# Shaping a minibinder against bacterial methylmalonyl-CoA epimerase

A loop histidine is the landmark of this site on bacterial methylmalonyl-CoA epimerase. Its ring offers both a packing surface and hydrogen bonding, amid hydrophobic side chains, lysines and glutamates. The starting design, a 78-residue minibinder, meets this surface with two helices and a loop.

Target sequence: MIKIEHIGIAVKNLENSNQLFAKLFNQSPYKLEMVASEGVSTSFFQIGDNKIELLEATNEESPIYKFIEKKGEGIHHIAFDVKDIQQEMERLKNEGFILLNEIPKKGADNKLVCFLHPKTTNGVLIELCQEILEA

Starting binder: NDADEAEAKFDRLIELIKALDRKADALEAAAARDGGGDGDDKRELARKARMMRMSAMLYDPNDDNDELLREMESLLRQ

Here is the predicted structure of the unmutated complex.
């Protein structure tokens, strides 16, 4: 793993939380992205080499809506940047972590992603992500 | 025995999460071939499968009821 790539925070209202976190970080979000297939709208803040992502449900079927309904607003997942997601998946499987993906899939922000189930990570949903190189 | 049942239920959850991912991929591929209203129905079901999978990633079969597991199984039969 190279670094923490981002922390995803589930929020009830993106507009309100954008204003709140903009005051906290003294900067505006640099990107807004809607992922209709996941039922999520995302605001992105760049904090040094790391990102904060605010996640809002676009409807009641969204996993973010269900997360907030059960646990309230808060940290949803932590993502780690990796050089070779296939190699890291194999290594983590051999170490006894529980992979939720058979193969990495395209996620938000032009990344290949794989999730680890929180049962083996002290209740934290972990994401592995790798930059998709266009060349 | 109770530990064995909890482990089996967890293993089933993981199988269902992976099966929903495969189902969604198959539906998207079929939607690309069908077009029109039938393609739209498949794309909507694929979207539901992906969202249900994401919800299931944080599901704790020891603390939650079986409703989500039944919903996942029902979606896979469609």
């Amino acid at each position: 793993m190279i670094k923490i790539e981002h922390i995803g925070i589930a929020v009830k209202n993106l507009e309100n939380s954008n204003q709140l976190f903009a005051k906290l970080f003294n900067q505006s979000p640099y990107k807004l992205e809607m992922v209709a297939s996941e039922g999520v709208s995302t605001s992105f803040f760049q904090i040094g080499d790391n990102k904060i992502e605010l996640l809002e449900a676009t409807n009641e079927e969204s996993p973010i809506y269900k997360f907030i309904e059960k646990k309230g607003e808060g940290i949803h997942h932590i993502a780690f940047d990796v050089k070779d997601i296939q190699q890291e998946m194999e290594r983590l499987k051999n170490e006894g972590f529980i992979l939720l993906n058979e193969i990495p899939k395209k996620g938000a922000d032009n990344k290949l992603v794989c999730f680890l189930h929180p049962k083996t990570t002290n209740g934290v949903l972990i994401e592995l992500c790798q930059e998709i190189l266009e060349a | 025995n109770d530990a064995d049942e909890a482990e089996a239920k967890f293993d089933r959850l993981i199988e269902l999460i992976k099966a929903l991912d495969r189902k969604a991929d198959a539906l998207e591929a079929a939607a690309a071939r069908d077009g029109g209203g039938d393609g739209d129905d498949k794309r909507e079901l694929a979207r539901k499968a992906r969202m249900m999978r994401m919800s299931a990633m944080l599901y704790d079969p020891n603390d939650d009821n079986d409703e989500l597991l039944r919903e996942m199984e029902s979606l896979l039969r469609q």

The histidine is target H117, and every replacement below is in the binder. All structures and outcomes come from a structure prediction model, so real binding may differ.

## Candidate 1

F10→W, L13→H and R22→A together are predicted to diminish binding. On helix 1, W10 loses phenylalanine's contact with target I98, while H13 gains a hydrogen bond to target H117. Binder K18 takes over R22's salt bridge to target E102. The backbone of binder M57 loses its bond to H117, suggesting a disturbed fit around the histidine.

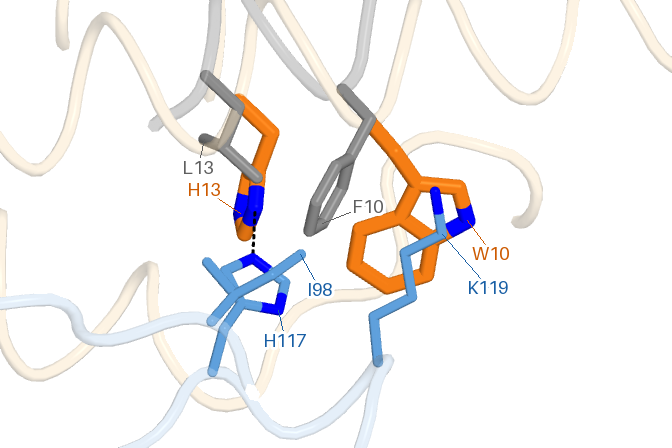
F10→W and L13→H beside target I98, H117 and K119, with old side chains gray, new ones orange and target residues blue. In every panel, a dashed line is a polar contact in that particular model; only those that persist from model to model count as bonds in the text.

## Candidate 2

With M57→V, computed binding goes down. This helix 2 methionine rests against target L100 and F115, and its backbone bonds to H117. The valine version cannot be placed reliably, perhaps because the shorter side chain leaves this patch underfilled in the present design.

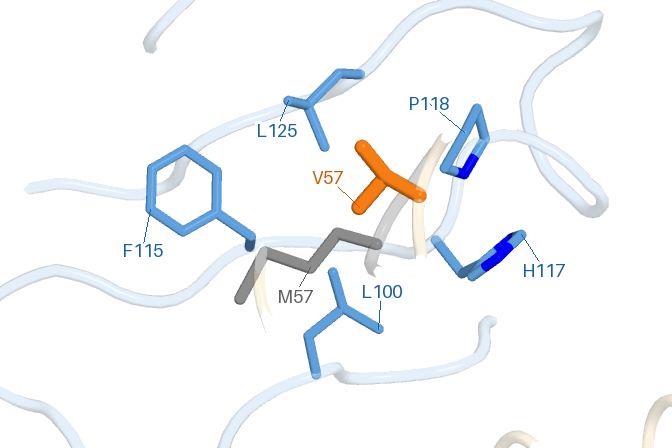
M57→V near target L100, F115, H117 and L125.

## Candidate 3

L13→D, I17→V and K18→L score far below the running best. The original helix 1 residues graze target H117, cover L100 and lean on E102, respectively. No dependable arrangement emerges afterward. Adding charge and trimming a side chain near hydrophobic surface could both hurt.

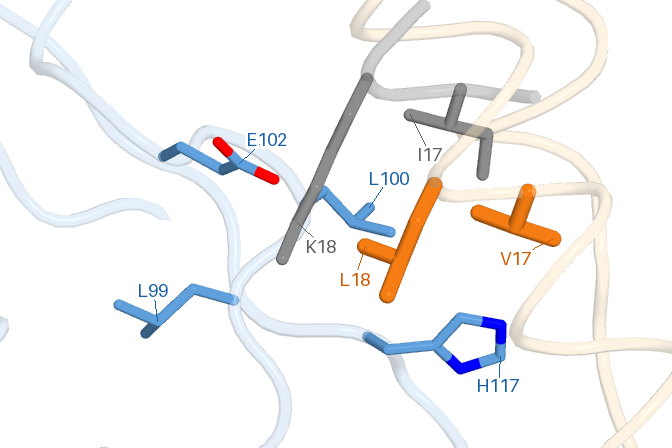
K18→L and I17→V with target L99, L100, E102 and H117.

## Candidate 4

D21→L, R22→M and M51→S bring a large predicted loss. Binder D21 and R22 had oppositely charged partners in target K105 and E102, while M51 on helix 2 lay against target E38, E61 and P63. The new placement is uncertain, but losing both charge pairing and bulk is a plausible cause.

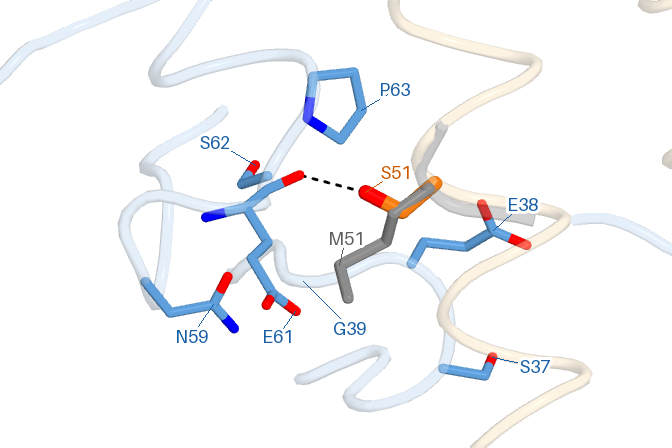
M51→S near target E38, E61 and P63.

## Candidate 5

S55→T alone scores below the running best. With its extra methyl group, this helix 2 residue moves from target P63 to K66. Binder M57 loses its backbone bond to target H117, and binder D63 replaces D64 as the partner of target K70. A small change seems to shift its neighbors.

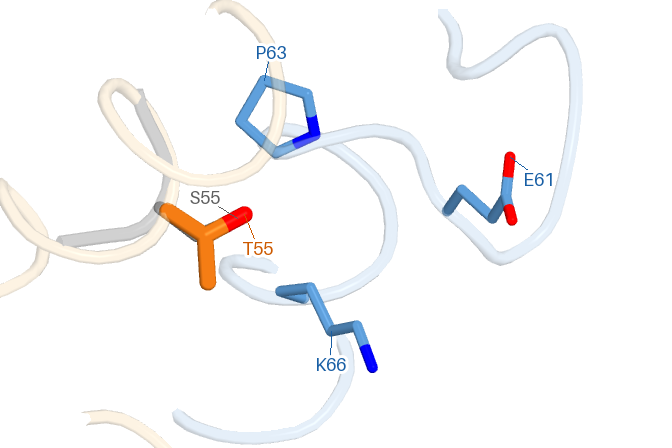
S55→T beside target E61, P63 and K66.

## Candidate 6

A49→V, R53→M and D60→G leave computed binding about level and are not kept. Position 53 on helix 2 gives up hydrogen bonds to target N101 and the L100 backbone, while binder D21 picks up N101. V49 has no steady partner, and loop residue G60 only brushes target H117. The arginine's bonds appear replaceable.

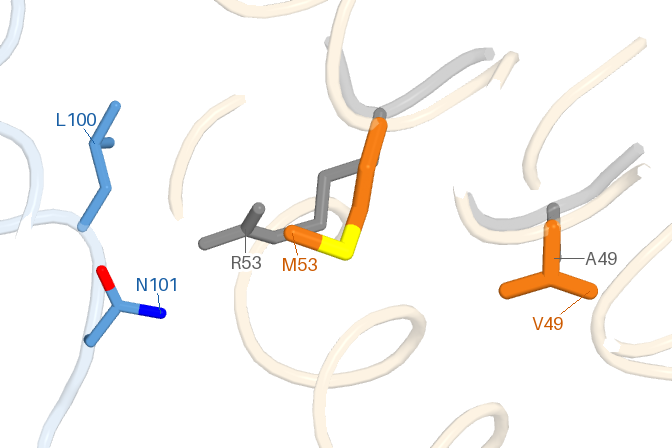
R53→M and A49→V with target L100 and N101.

## Candidate 7

After F10→Y, I17→T and D21→E, computed binding drops sharply. On helix 1, F10 had covered target I98, H117 and K119, I17 met L100, and D21 met K105. The new contacts cannot be trusted, though two added hydroxyls may suit those largely nonpolar contacts poorly.

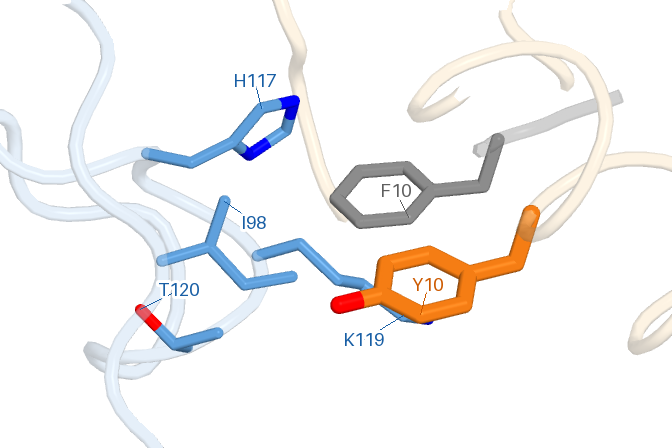
F10→Y near target I98, H117 and K119.

## Candidate 8

I14→M, D25→Y and K48→E are predicted to diminish binding greatly. Binder I14 sat on target I98 and H117, D25 paired with target K105, and K48 skimmed target E61. The model finds no convincing complex. Removing one charge pair and bringing two acids close may contribute.

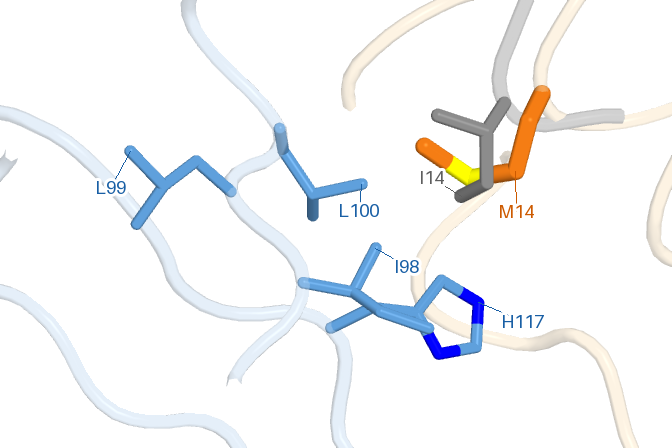
I14→M beside target I98, L100 and H117.

## Candidate 9

Y59→F makes essentially no difference to predicted binding, so the starting design remains the running best. Either ring at this loop position only grazes target H117, suggesting that the hydroxyl contributes little here.

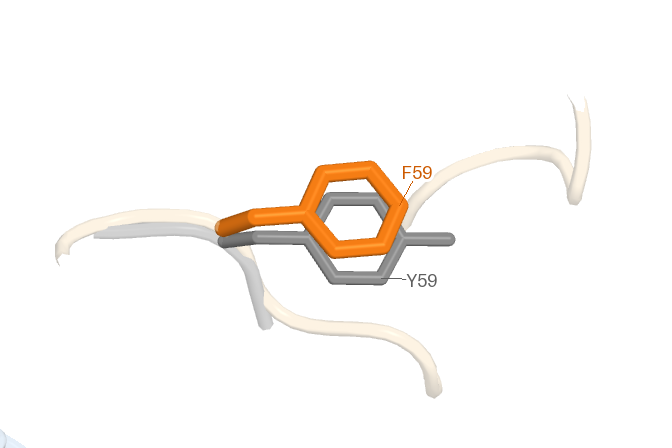
Y59→F, with no target residue near enough to draw.

## Candidate 10

P61→E is predicted to boost binding, and this candidate becomes the running best. The loop proline had no steady partner, whereas the glutamate lies along target K119 and forms a salt bridge with it, the likely source of the gain. Binder Y59 and D63 also engage target K70, which D64 releases, and binder L58 leaves target H76 and L125.

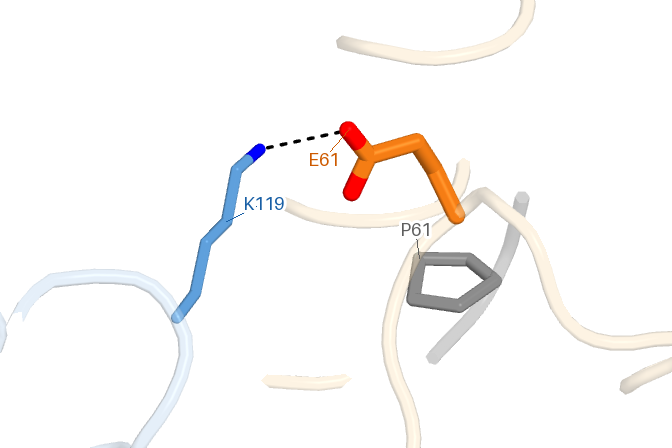
P61→E beside target K119.

## Candidate 11

F10→Q produces a large predicted loss. The glutamine still reaches target K119 but loses I98 and H117, and the backbones of binder M57 and Y59 lose their bonds to H117. This single replacement suggests that the helix 1 phenyl ring both covers hydrophobic surface and helps seat the binder around the histidine.

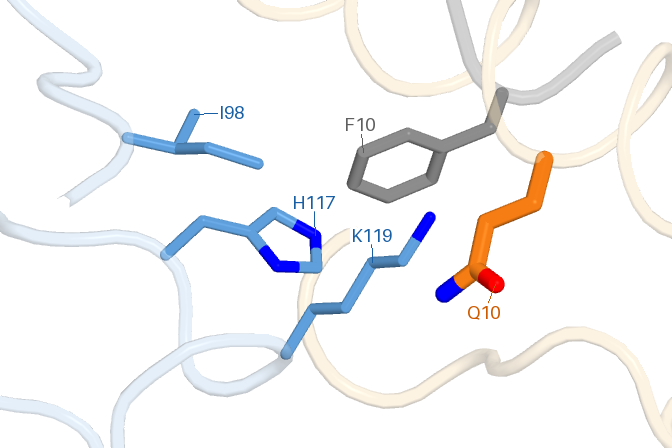
F10→Q with target I98, H117 and K119.

## Candidate 12

With K18→Y, M54→T and M57→D, computed binding falls steeply. Y18 adds a hydrogen bond to the target L99 backbone, but both helix 2 positions lose target F115, and position 57 also loses L100. D57 bonds to target H76, which probably cannot repay the cost of placing a carboxylate among hydrophobic residues.

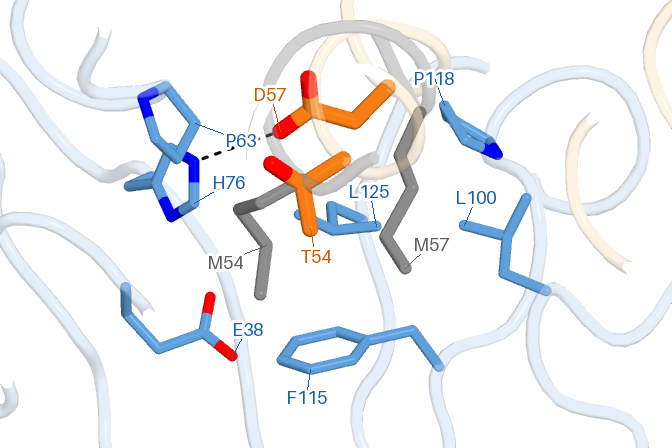
M57→D and M54→T near target P63, H76, L100, F115 and L125.

## Candidate 13

F10→A, S55→R and D60→S score far below the running best, with no reliable binding geometry. Alanine removes the ring that covered target I98 and H117, and arginine puts positive charge where serine met target K66. Either could be costly. Loop residue D60 had only brushed H117.

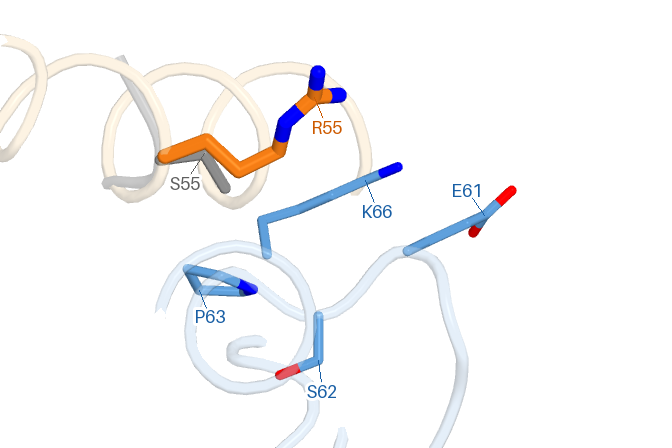
S55→R near target E61, P63 and K66.

## Candidate 14

Combining F10→Y, M51→W and Y59→I gives a large predicted loss. W51 spreads over more target surface and bonds to the target S37 backbone. However, Y10 loses target I98, and I59 keeps only faint contact with target K70 and no backbone bond to H117. Extra contact elsewhere apparently cannot offset disruption near the histidine.

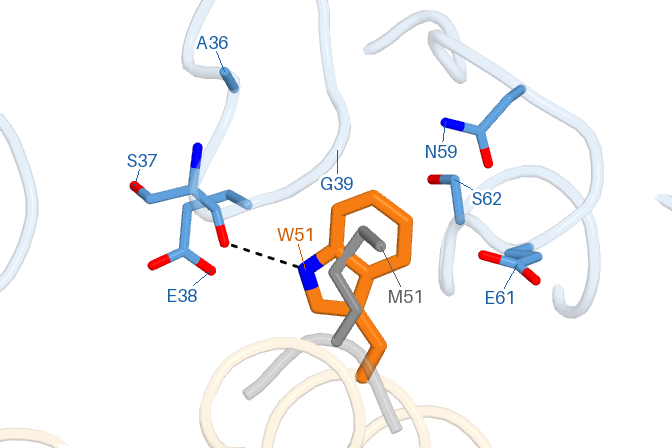
M51→W beside target S37, E38, N59 and E61.

## Candidate 15

With R53→F, S55→T and M57→V, computed binding goes up, and all three helix 2 replacements are kept. F53 trades arginine's hydrogen bonds for packing against target L100, while binder D21 bonds to target N101. T55 stays on target K66, and V57 keeps target L100 and L125 but loses F115.

S55→T and M57→V each scored below the starting design alone. The new ring may complement the smaller valine, but binder E61 is now present too, so the credit cannot be assigned.

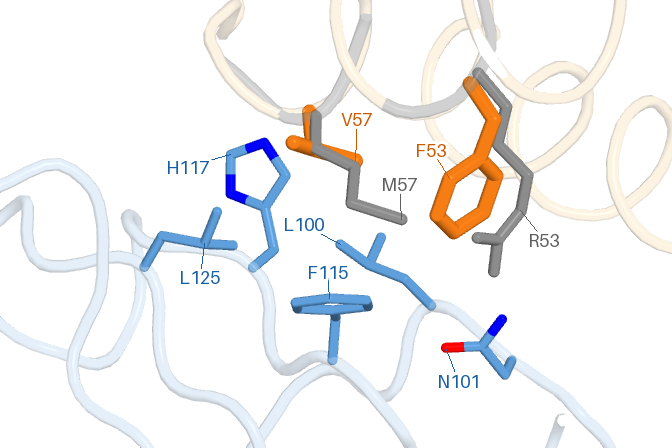
M57→V and R53→F with target L100, N101, F115 and L125.

## Candidate 16

L13→K, E15→R and D21→Q are predicted to diminish binding sharply. Q21 loses aspartate's hydrogen bond to target N101 and its salt bridge to K105. K13 merely skims target H117, and R15 finds no steady partner. All three make helix 1 more positive, which may sit badly beside the target's lysines.

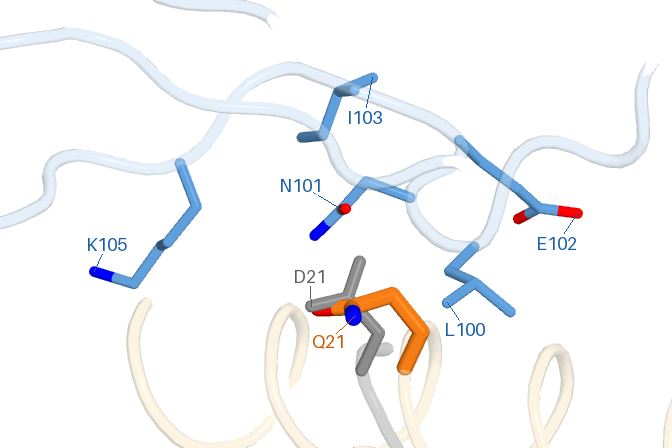
D21→Q near target L100, N101 and K105.

## Candidate 17

D25→Q, A49→L and L58→I yield a predicted gain and are carried forward. Q25 on helix 1 gives up the salt bridge to target K105 but still lies against it, and its amide bonds to the target I103 backbone. On helix 2, I58 keeps target F67 and adds K70, while L49 makes no steady contact. Binder F53 now reaches target F115, so both packing and hydrogen bonding may contribute.

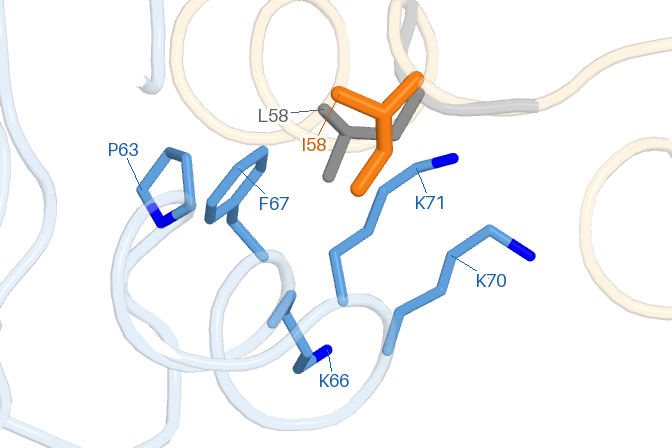
L58→I beside target K66, F67 and K70.

## Candidate 18

D21→Q, Q25→D and M54→Q score far below the running best. Q21 bonds to target N101 and the L100 backbone, and D25 swaps the bond to target I103 for a K105 salt bridge. Position 54 loses target F115, however, and neighboring F53 loses both L100 and F115. That lost hydrophobic cover is a likely cause.

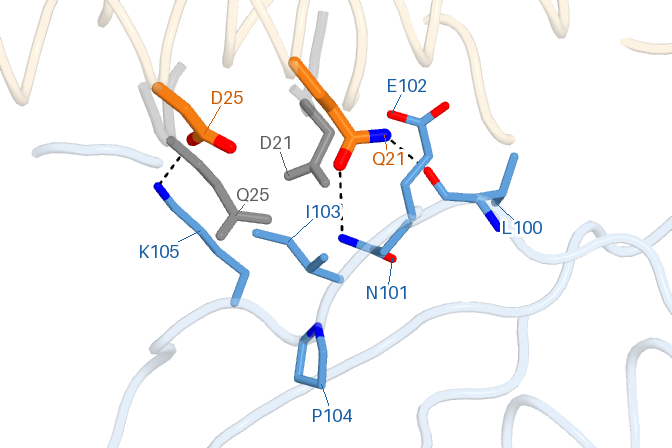
D21→Q and Q25→D with target L100, N101, I103 and K105.

## Candidate 19

R22→H, Q25→E and E61→W send computed binding far down. H22 and W61 still touch target E102 and K119, respectively, but neither forms the former salt bridge. E25 lacks glutamine's hydrogen bond donor and loses the target I103 backbone. These partners seem to need matching chemistry as well as contact.

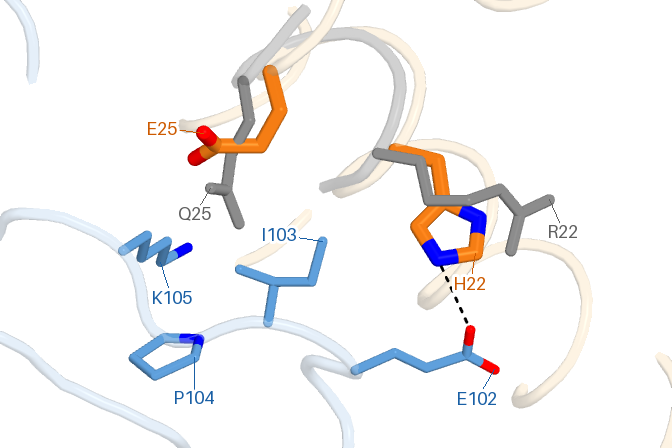
Q25→E and R22→H near target E102, I103 and K105.

## What the predictions favor

The best design is candidate 17, predicted to bind far better than the start. It carries D25→Q, A49→L, R53→F, S55→T, M57→V, L58→I and P61→E.

Final binder: NDADEAEAKFDRLIELIKALDRKAQALEAAAARDGGGDGDDKRELARKLRMMFMTAVIYDENDDNDELLREMESLLRQ

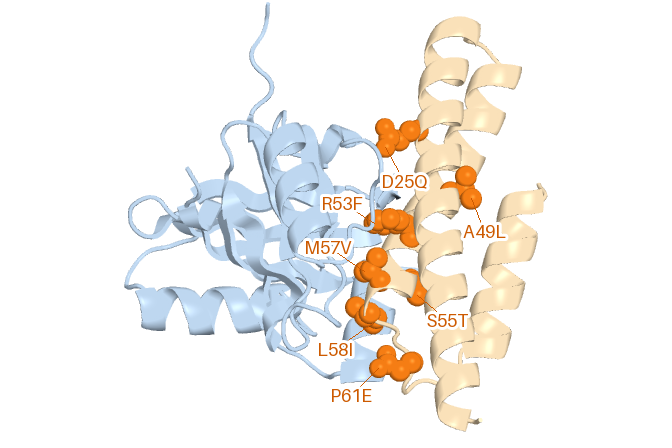
The final complex, with the target pale blue, the binder pale orange and side chains that differ from the start as orange spheres.

The predictions favor a nonpolar center. Binder F10 and I14 cover target I98 and H117. Binder I17, F53, M54 and V57 share the patch formed by target L100, F115 and L125, and binder I58 meets target F67. The backbones at binder positions 57 and 59 hydrogen bond to the histidine.

Around that center, they favor matched polar partners: binder E61 for target K119, binder R22 for target E102, binder D63 for target K70, binder D21 for target N101, and binder Q25 for the target I103 backbone. Among the retained replacements, only P61→E shows a predicted gain on its own.

The clearest thing to avoid is replacing F10, since every candidate that does so scores lower. Polar side chains at binder positions 54 and 57, or replacements of D21 and R22, also accompany predicted losses, though only in combinations. New hydrogen bonds or extra bulk seem a poor trade when they come with less cover over target I98 and F115.